Scientist: The target is a phosphotransferase from Veillonella, possibly just one domain: MYILDIIQSVFNLKNNDIKLIPLKQGMTNNSFIFSINNERYIIRVPGLNTEKIINREQEFDVYQAIKGEEFIEPIIYIDKEKGYKISKFIENSHTVNPQDWNEISACLKRLRDFHNQLHRVEHCFDVFEHINYYESLMPNASIYEDYAETKKNIESLKPIIENLVKDWTLCHIDAVYDNFLVTEEQDVYLIDFEYAAMQDPDLDVAMFIVYSLFDRNEIDRIIDIYFEHQVTPLKRYKIYSYIAMAGLLWSNWCEAKQDETLLNSSYAKQQYNYAKNFYQIVFDEARNLSEFGELVNSYA

The starting design is a 75-residue minibinder: GQAEKEALIVQIIFLLHLMEALLTAIQAIEANGGDEELKEELKKQNREAYEELKKVVDEYDEAHAEFDEEEARKQ

Predicted starting complex, target first:
């Protein structure tokens, strides 16, 4: 098995028996746990056809840029071309419970701390380009009868977003609760930088939101927590716009994957609903920006 | 239509950024004990921007009402 050859080479092992125990078998990756000298490790094996979605050279560059960052998965080996990755297993940890607001707050703090490190790479993430790319990967017309209207509506957000202030830095792009690990010591690790690229860190907040299927009140609470209750109405408006864009992005991603279970899931349907509902919120709630102008004027 | 509403939202955003920048400059003068004449000029500019913002919002409300009426007729 080629996987065993990689492990033996990386650890300078001869004819050792290595038992691979499946950990995660996903749409983009398959992961296995193994042990060397009573230490546990994970090897990630790229899934079939992931080269159309994941840029492994970009992932390699990101891991080089964040090397030495505290509270990321400890990388032992990463292959630039084929995307094999070996990391040390983070003992005594669990994935975040999206119903536990203490854990959600810890995730948001970790994400904010990561963004404040101001890492940089030469790869950017363009939301509209990826919306179009995932659409091009769909085998048929969208399953949603109103897709053309929805896409036109989301595209109309482009000039709005272009006129908002953005402080680009290295972002995770897939900063969902599954990619945070909480240890018994209450340390929070951020893992799996497959999509990571330069972007507005406020987009990562939207990415966290849409994966967790939060309702409007929960969304507003998350925004307040991430910004330590110092979010302006204009910044909140930007994040609402990003939620709409992210909804269509991940809805198209779901259709591009052609996984019938995923397409029928509440996750996929809710992504499309985020696109429609938050587009409407952006255009219906422009008056909140006027009230913000009144407030700013009152302080002057 | 929809293009008009988009353009008006972009104008609202521009005016808000201007007002925020003006407020920041005013607050910096107040904190550092700076030029009172400049501070008063910035306050005047902020009020003018706010009056323009109110005008643009009124235009947006009109465009929004016209768009909603047109969409209702299609149904």
């Amino acid at each position: 098995m080629y996987i065993l050859d990689i492990i033996q080479s990386v650890f300078n092992l001869k004819n050792n028996d290595i038992k691979l125990i499946p950990l995660k078998q996903g749409m983009t990756n398959n992961s296995f746990i193994f042990s060397i000298n009573n230490e546990r490790y994970i090897i990630r094996v790229p899934g079939l056809n992931t080269e159309k979605i994941i840029n492994r050279e970009q992932e390699f560059d990101v891991y080089q840029a964040i090397k030495g960052e505290e509270f990321i998965e400890p990388i032992i080996y990463i292959d630039k071309e084929k995307g094999y990755k070996i990391s040390k297993f983070i003992e005594n940890s669990h994935t975040v419970n999206p119903q536990d607001w203490n854990e959600i707050s810890a995730c948001l703090k970790r994400l904010r701390d990561f963004h404040n490190q101001l890492h940089r790479v030469e790869h950017c993430f363009d939301v509209f380009e990826h919306i179009n790319y995932y659409e091009s990967l769909m085998p048929n017309a969208s399953i949603y009868e109103d897709y053309a209207e929805t896409k036109k509506n989301i595209e109309s957000l482009k000039p709005i977003i272009e006129n908002l202030v953005k402080d680009w830095t290295l972002c995770h792009i897939d900063a969902v609760y599954d990619n945070f690990l909480v240890t018994e010591e209450q340390d929070v690790y951020l893992i799996d930088f497959e999509y990571a690229a330069m972007q507005d860190p406020d987009l990562d907040v939207a990415m966290f939101i849409v994966y967790s299927l939060f309702d409007r009140n929960e969304i507003d609470r998350i925004i307040d927590i991430y910004f330590e209750h110092q979010v302006t109405p204009l910044k909140r408006y930007k994040i609402y716009s990003y939620i709409a864009m992210a909804g269509l992005l991940w809805s198209n991603w779901c259709e591009a994957k052609q996984d019938e279970t995923l397409l029928n899931s509440s996750y996929a349907k809710q992504q499309y609903n985020y696109a429609k509902n938050f587009y409407q919120i952006v255009f219906d709630e422009a008056r909140n920006l006027s009230e913000f102008g009144e407030l700013v004027n009152s302080y002057a | 239509g929809q293009a008009e509403k988009e353009a008006l939202i972009v104008q609202i955003i521009f005016l808000l950024h201007l007002m925020e920048a003006l407020l920041t400059a005013i607050q910096a003068i107040e904190a550092n004990g700076g030029d009172e004449e400049l501070k008063e000029e910035l306050k005047k500019q902020n009020r003018e921007a706010y009056e323009e913002l109110k005008k643009v919002v009124d235009e947006y409300d009109e465009a929004h009402a016209e768009f909603d009426e047109e969409e209702a007729r299609k149904q």

Where do they meet?

Colleague: On a mostly helical site. Binder helix 1 lies along nonpolar target residues including Ile160, Leu164, Phe283, Leu289 and Phe292, while helix 2 hydrogen-bonds to Asp284 and Asn297. Every residue mentioned with a number above 75 is the target's. The structures are computed rather than measured, so each effect on binding is a prediction too. Each mutant is compared with the reference, the best design so far.

Scientist: True or false: E6R with K43E would impair recognition of the target.

Colleague: True, predicted recognition suffers greatly. Binder Glu6 hydrogen-bonds to target Ser156 and touches Phe283, while Lys43 only grazes Ala300. The mutant cannot be placed reliably, and neither mutation can be blamed alone.

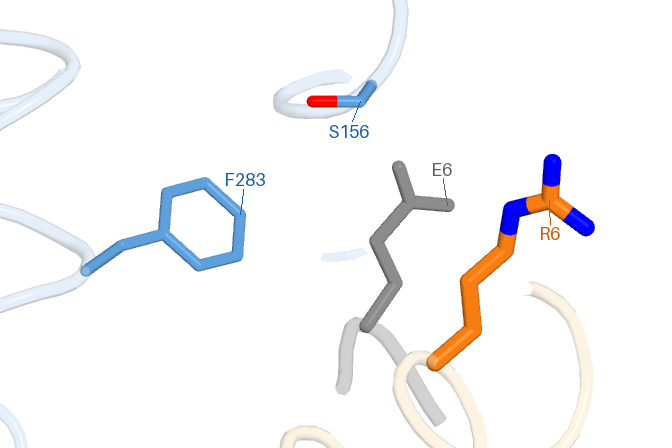
E6R laid onto the earlier design's pose, with the old side chain gray, the new one orange, and target Ser156 and Phe283 blue. Only one of the repeated predictions is pictured each time, with dashes for its possible hydrogen bonds; the text counts only contacts that most of the models share.

Scientist: Is E6Y likely to make the binder stickier?

Colleague: No, it is predicted to be far less sticky, with no dependable bound arrangement. Tyrosine may be too bulky for the space glutamate occupies beside target Ser156 and Phe283.

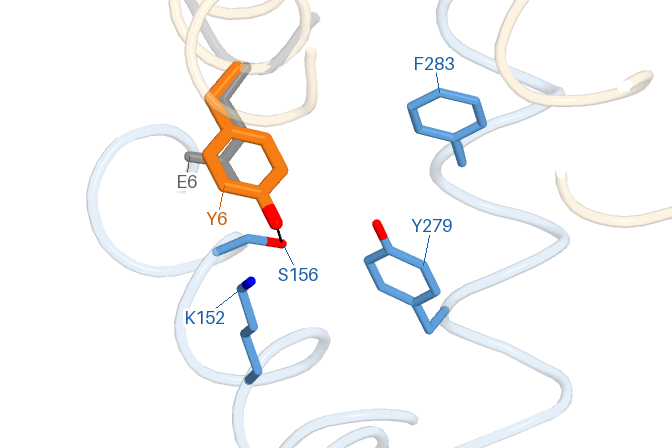
E6Y with target Lys152, Ser156, Tyr279 and Phe283.

Scientist: Is V10S with Y60I favourable or unfavourable for binding?

Colleague: Strongly unfavourable, as modelled. Binder Val10 rests against Pro159, Ile160 and Asn163, and Tyr60 hydrogen-bonds to the Phe283 backbone. Serine offers less nonpolar surface and isoleucine lacks the hydroxyl, so either could explain why no convincing complex emerges.

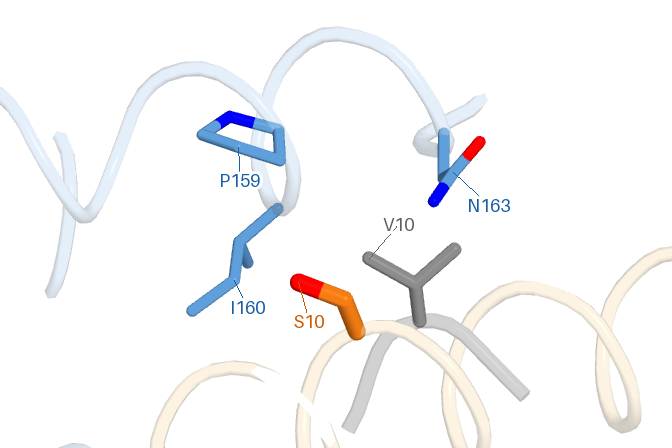
V10S with target Pro159, Ile160 and Asn163.

Scientist: Would Q2L impair recognition?

Colleague: No, predicted recognition improves, and this becomes the reference. Binder Gln2 hydrogen-bonds to Ser156 and Tyr279; leucine instead lies against Ser156 and Phe283. Covering that aromatic ring may outweigh the lost bonds, even though binder Glu6 also gives up its Ser156 bond and Phe283 contact.

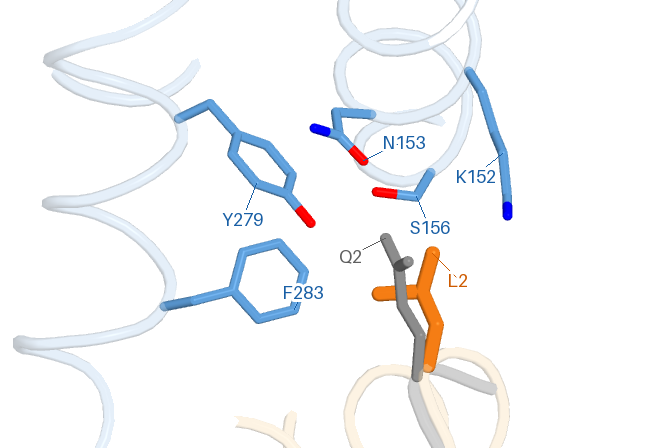
Q2L with target Ser156, Tyr279 and Phe283.

Scientist: Should L16R with D61A make it stickier?

Colleague: No, far less sticky is the prediction, and its placement is uncertain. Binder Leu16 sits among Leu234, Leu289 and Phe292, probably a poor home for a charge. Alanine also cannot keep Asp61's salt bridge to Arg287, and the two effects aren't separated.

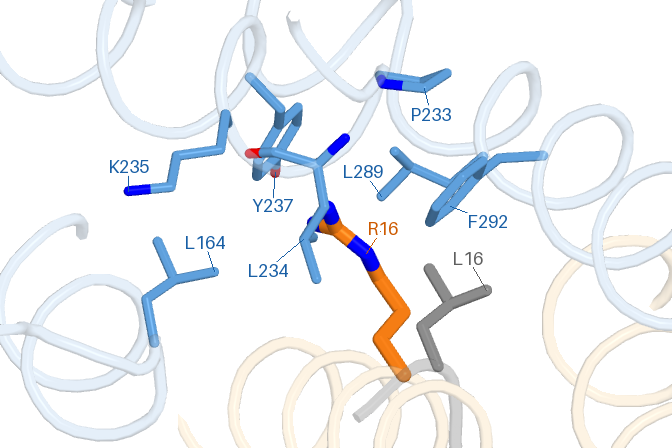
L16R laid onto the earlier design's pose, with target Leu234, Leu289 and Phe292.

Scientist: State whether D68K is favourable or unfavourable.

Colleague: Favourable in the prediction, so it joins the reference. Binder Asp68, on helix 2, sits near target Asp284, negative beside negative. Lysine turns that likely repulsion into a salt bridge.

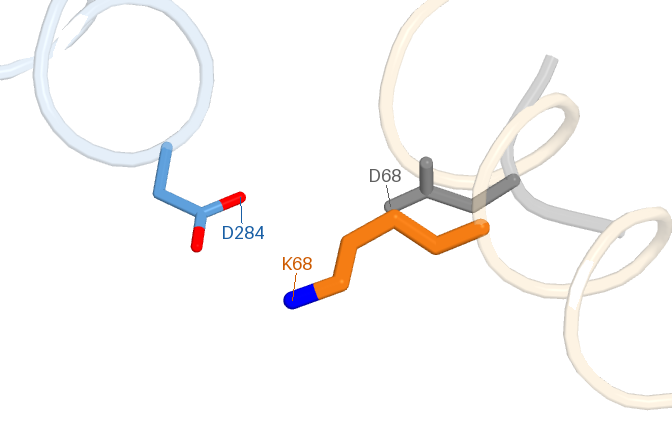
D68K with target Asp284.

Scientist: True or false: I13A would impair recognition.

Colleague: True, the computed loss is large. Binder Ile13 meets Asn163 and Leu164 from the middle of helix 1. The mutant has no trustworthy docked position, perhaps because alanine leaves a hollow at the centre of the interface.

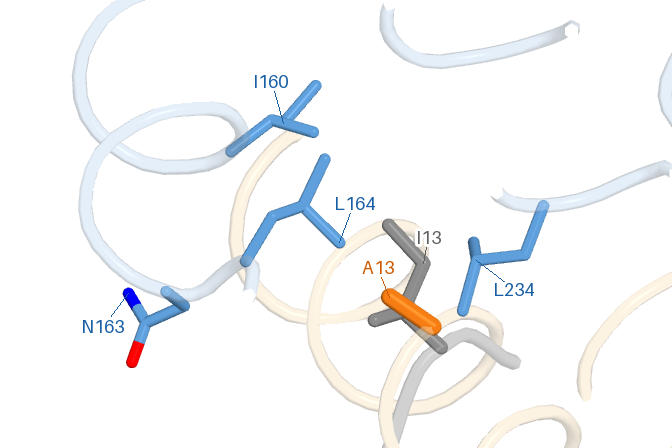
I13A with target Ile160, Asn163, Leu164 and Leu234.

Scientist: Is L2Q likely to make it stickier?

Colleague: No, it is expected to be less sticky, so Leu2 stays. Glutamine hydrogen-bonds to Asn153, Ser156 and Tyr279, but surrenders leucine's packing against Lys152, Ser156 and Phe283. Such bonds may gain little because water competes for the same groups.

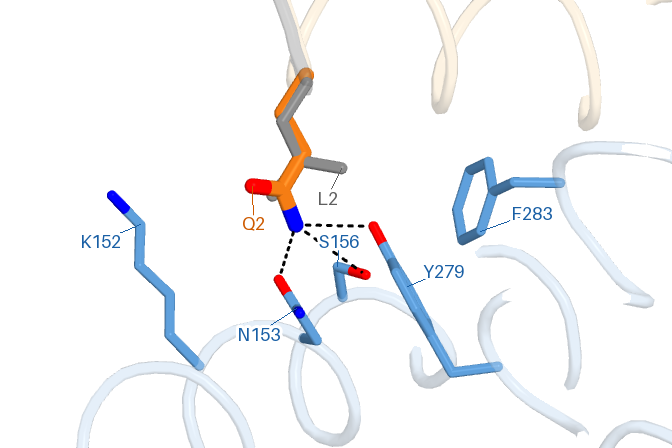
L2Q with target Asn153, Ser156, Tyr279 and Phe283.

Scientist: Is E6V favourable or unfavourable?

Colleague: Favourable, as computed, and it is carried forward. In this reference binder Glu6 touches only Ser156, whereas valine reaches Pro159 and Phe283 as well. Given the tyrosine result, the spot seems to suit a side chain that is compact as well as nonpolar.

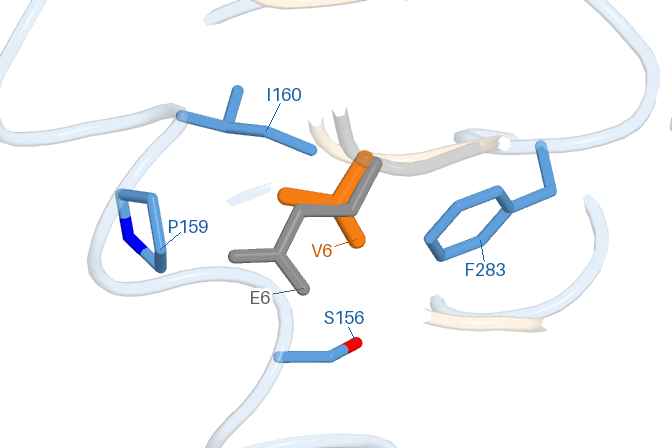
E6V with target Ser156, Pro159 and Phe283.

Scientist: Would H17F impair recognition?

Colleague: Yes, modelled recognition declines. Phenylalanine keeps binder His17's contacts with Val165 and Leu234 and adds Leu164, while Val6 loses Ser156. The extra packing doesn't pay, possibly because this target loop prefers a partner with polar atoms.

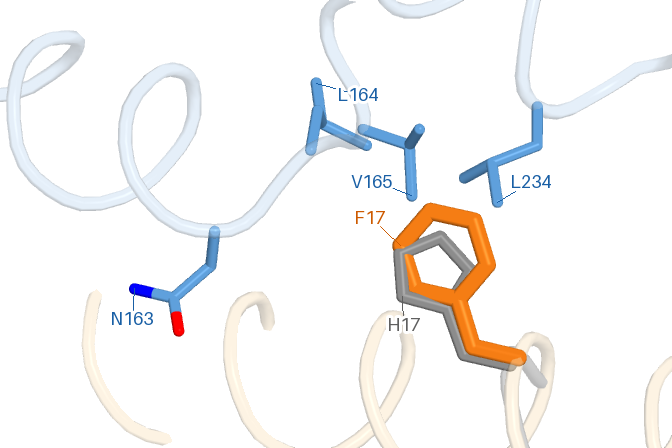
H17F with target Leu164, Val165 and Leu234.

Scientist: Would I9F make the binder stickier?

Colleague: No, less sticky by prediction. Binder Ile9 fits among Ile160, Tyr237, Phe283 and Ala286. The ring gains Val282 and Leu289 but loses Tyr237, and binder Leu2, His17 and Val57 each drop a contact. Its bulk may shift the binder's seating.

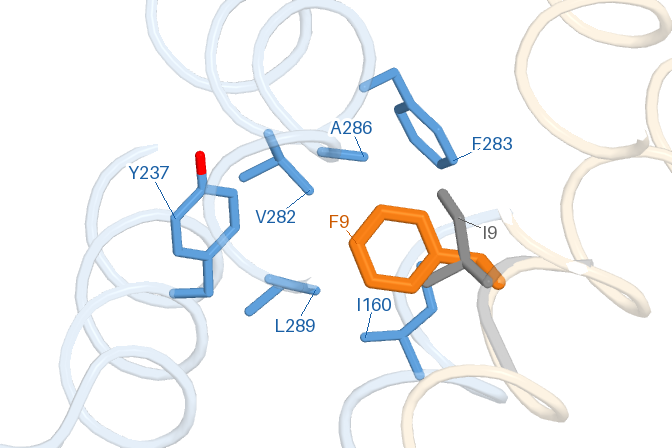
I9F with target Ile160, Tyr237, Val282, Phe283 and Leu289.

Scientist: V6F with I9P: favourable or unfavourable?

Colleague: Predicted to be very unfavourable, with no reliable complex. Binder Val6 and Ile9 both help cover Phe283. Phenylalanine may crowd position 6, and proline, lacking a backbone amide hydrogen, may disrupt helix 1. Either could be responsible.

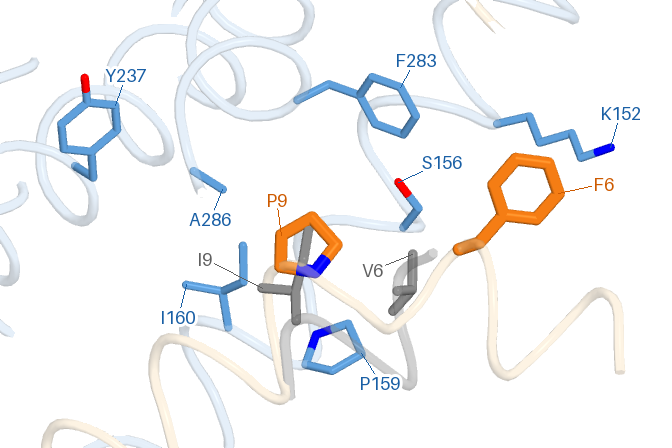
V6F and I9P with target Ser156, Pro159, Ile160 and Phe283.

Scientist: True or false: H17Q with D61G would impair recognition.

Colleague: False; recognition is predicted to improve, and both enter the reference. Binder Gln17 keeps histidine's packing and hydrogen-bonds to the backbone of Asn163 and Val165, which phenylalanine's ring cannot do. Gly61 forfeits the Arg287 salt bridge. The new bonds plausibly outweigh that loss, but neither mutation appears alone.

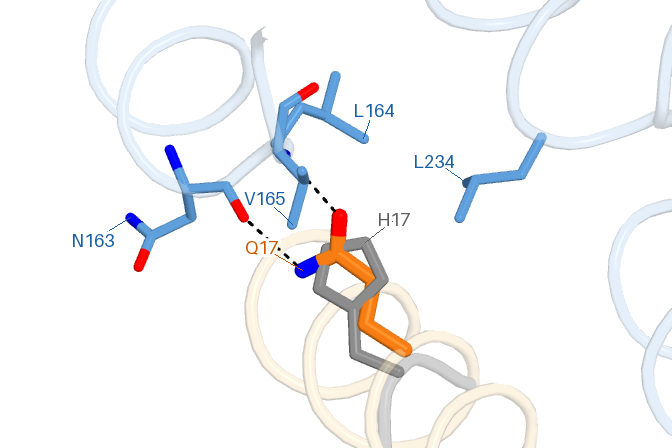
H17Q with target Asn163, Val165 and Leu234.

Scientist: Is I13V with H64K likely to make it stickier?

Colleague: No, much less sticky in the model. Binder Val13 keeps Leu164 but loses isoleucine's contact with Ile160, suggesting, as alanine does, that size matters here. Lys64 trades histidine's Phe283 contact and Asp284 hydrogen bond for a salt bridge to Asp284, while Lys68 loses its own. Both mutations may contribute.

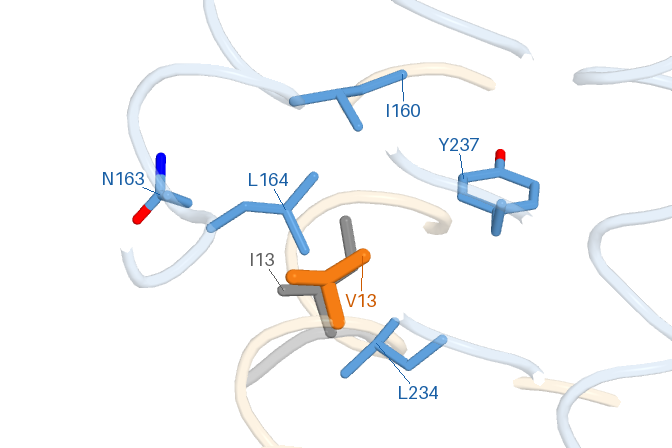
I13V with target Ile160 and Leu164.

Scientist: State whether Y50R is favourable or unfavourable.

Colleague: Unfavourable, the prediction says. Binder Tyr50 lies across Gly293, Glu294 and Asn297. Arginine pairs with Glu294 and still touches Asn297, but leaves Gly293, and binder Met19 and Asn46 lose contacts nearby. A flat ring probably covers the helix surface at that glycine better.

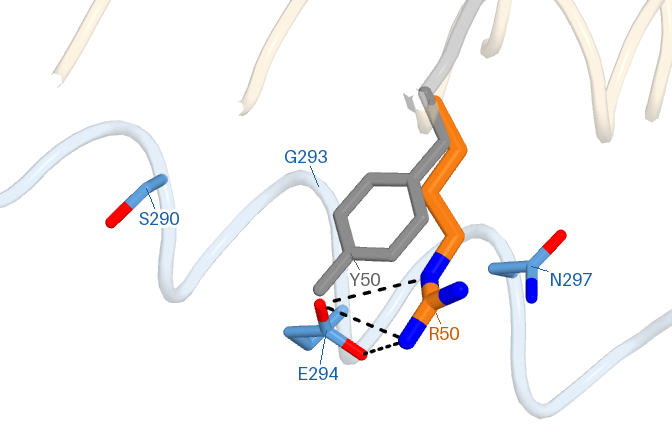
Y50R with target Gly293, Glu294 and Asn297.

Scientist: Would E20M with N46T impair recognition?

Colleague: No, predicted recognition stays about level, and the reference stands. Binder Met20 touches Phe292 as glutamate does, and Thr46 keeps Ala300 but lacks asparagine's hydrogen bond to Asn297. The effects may both be small, or may cancel.

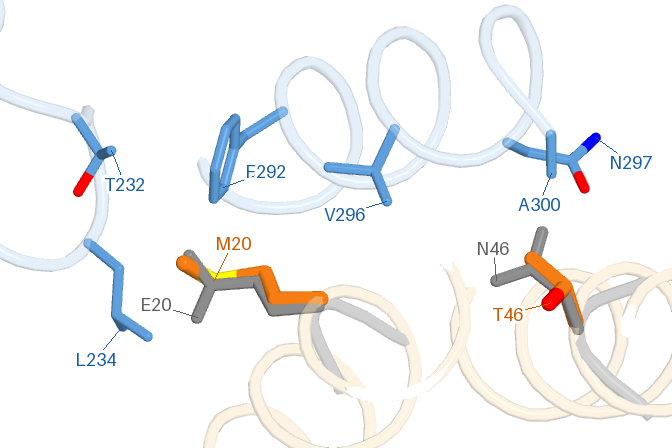
E20M and N46T with target Phe292, Asn297 and Ala300.

Scientist: Should M19Y make it stickier?

Colleague: No, it is expected to be far less sticky. Binder Met19 settles against Gly293, Val296 and Asn297, whereas tyrosine finds no lasting contact. Binder Leu16, Leu23 and Asn46 lose interactions too, suggesting that a rigid ring cannot fit where flexible methionine does.

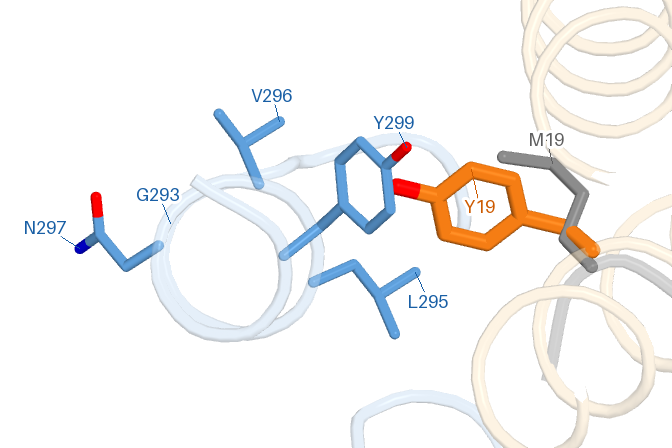
M19Y with target Gly293, Val296 and Asn297.

Scientist: Which design comes out best overall?

Colleague: The one carrying Q2L, E6V, H17Q, D61G and D68K, with a confidently modelled interface and far better predicted binding than the start: GLAEKVALIVQIIFLLQLMEALLTAIQAIEANGGDEELKEELKKQNREAYEELKKVVDEYGEAHAEFKEEEARKQ

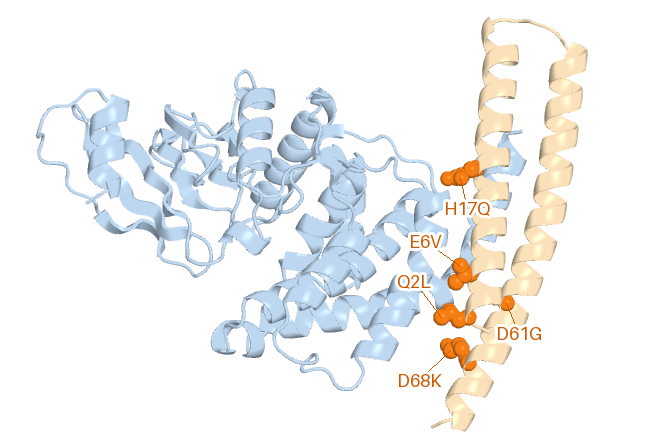
The final complex, with the target pale blue, the binder pale orange and side chains that differ from the start as orange spheres.

Scientist: So what does this target want from a binder?

Colleague: The predictions favour a closely fitted nonpolar face on binder helix 1: Leu2, Val6 and Ile9 around target Phe283, Val10 and Ile13 against Ile160, Leu16 by Leu289 and Phe292, and flexible Met19 over Gly293. At position 17 they appear to favour a polar side chain that reaches the target's backbone. On helix 2, they support keeping Tyr50 and placing a positive charge at 68 for Asp284. Evidence for Val10, Leu16, Gln17, Tyr60 and His64 is less direct, since it comes from paired mutations.

They argue against aromatic rings at binder positions 6, 9, 17 and 19, against shrinking Ile13, and against a negative charge facing target Asp284. They also discourage trading good packing for hydrogen bonds or a salt bridge, as positions 2 and 50 show.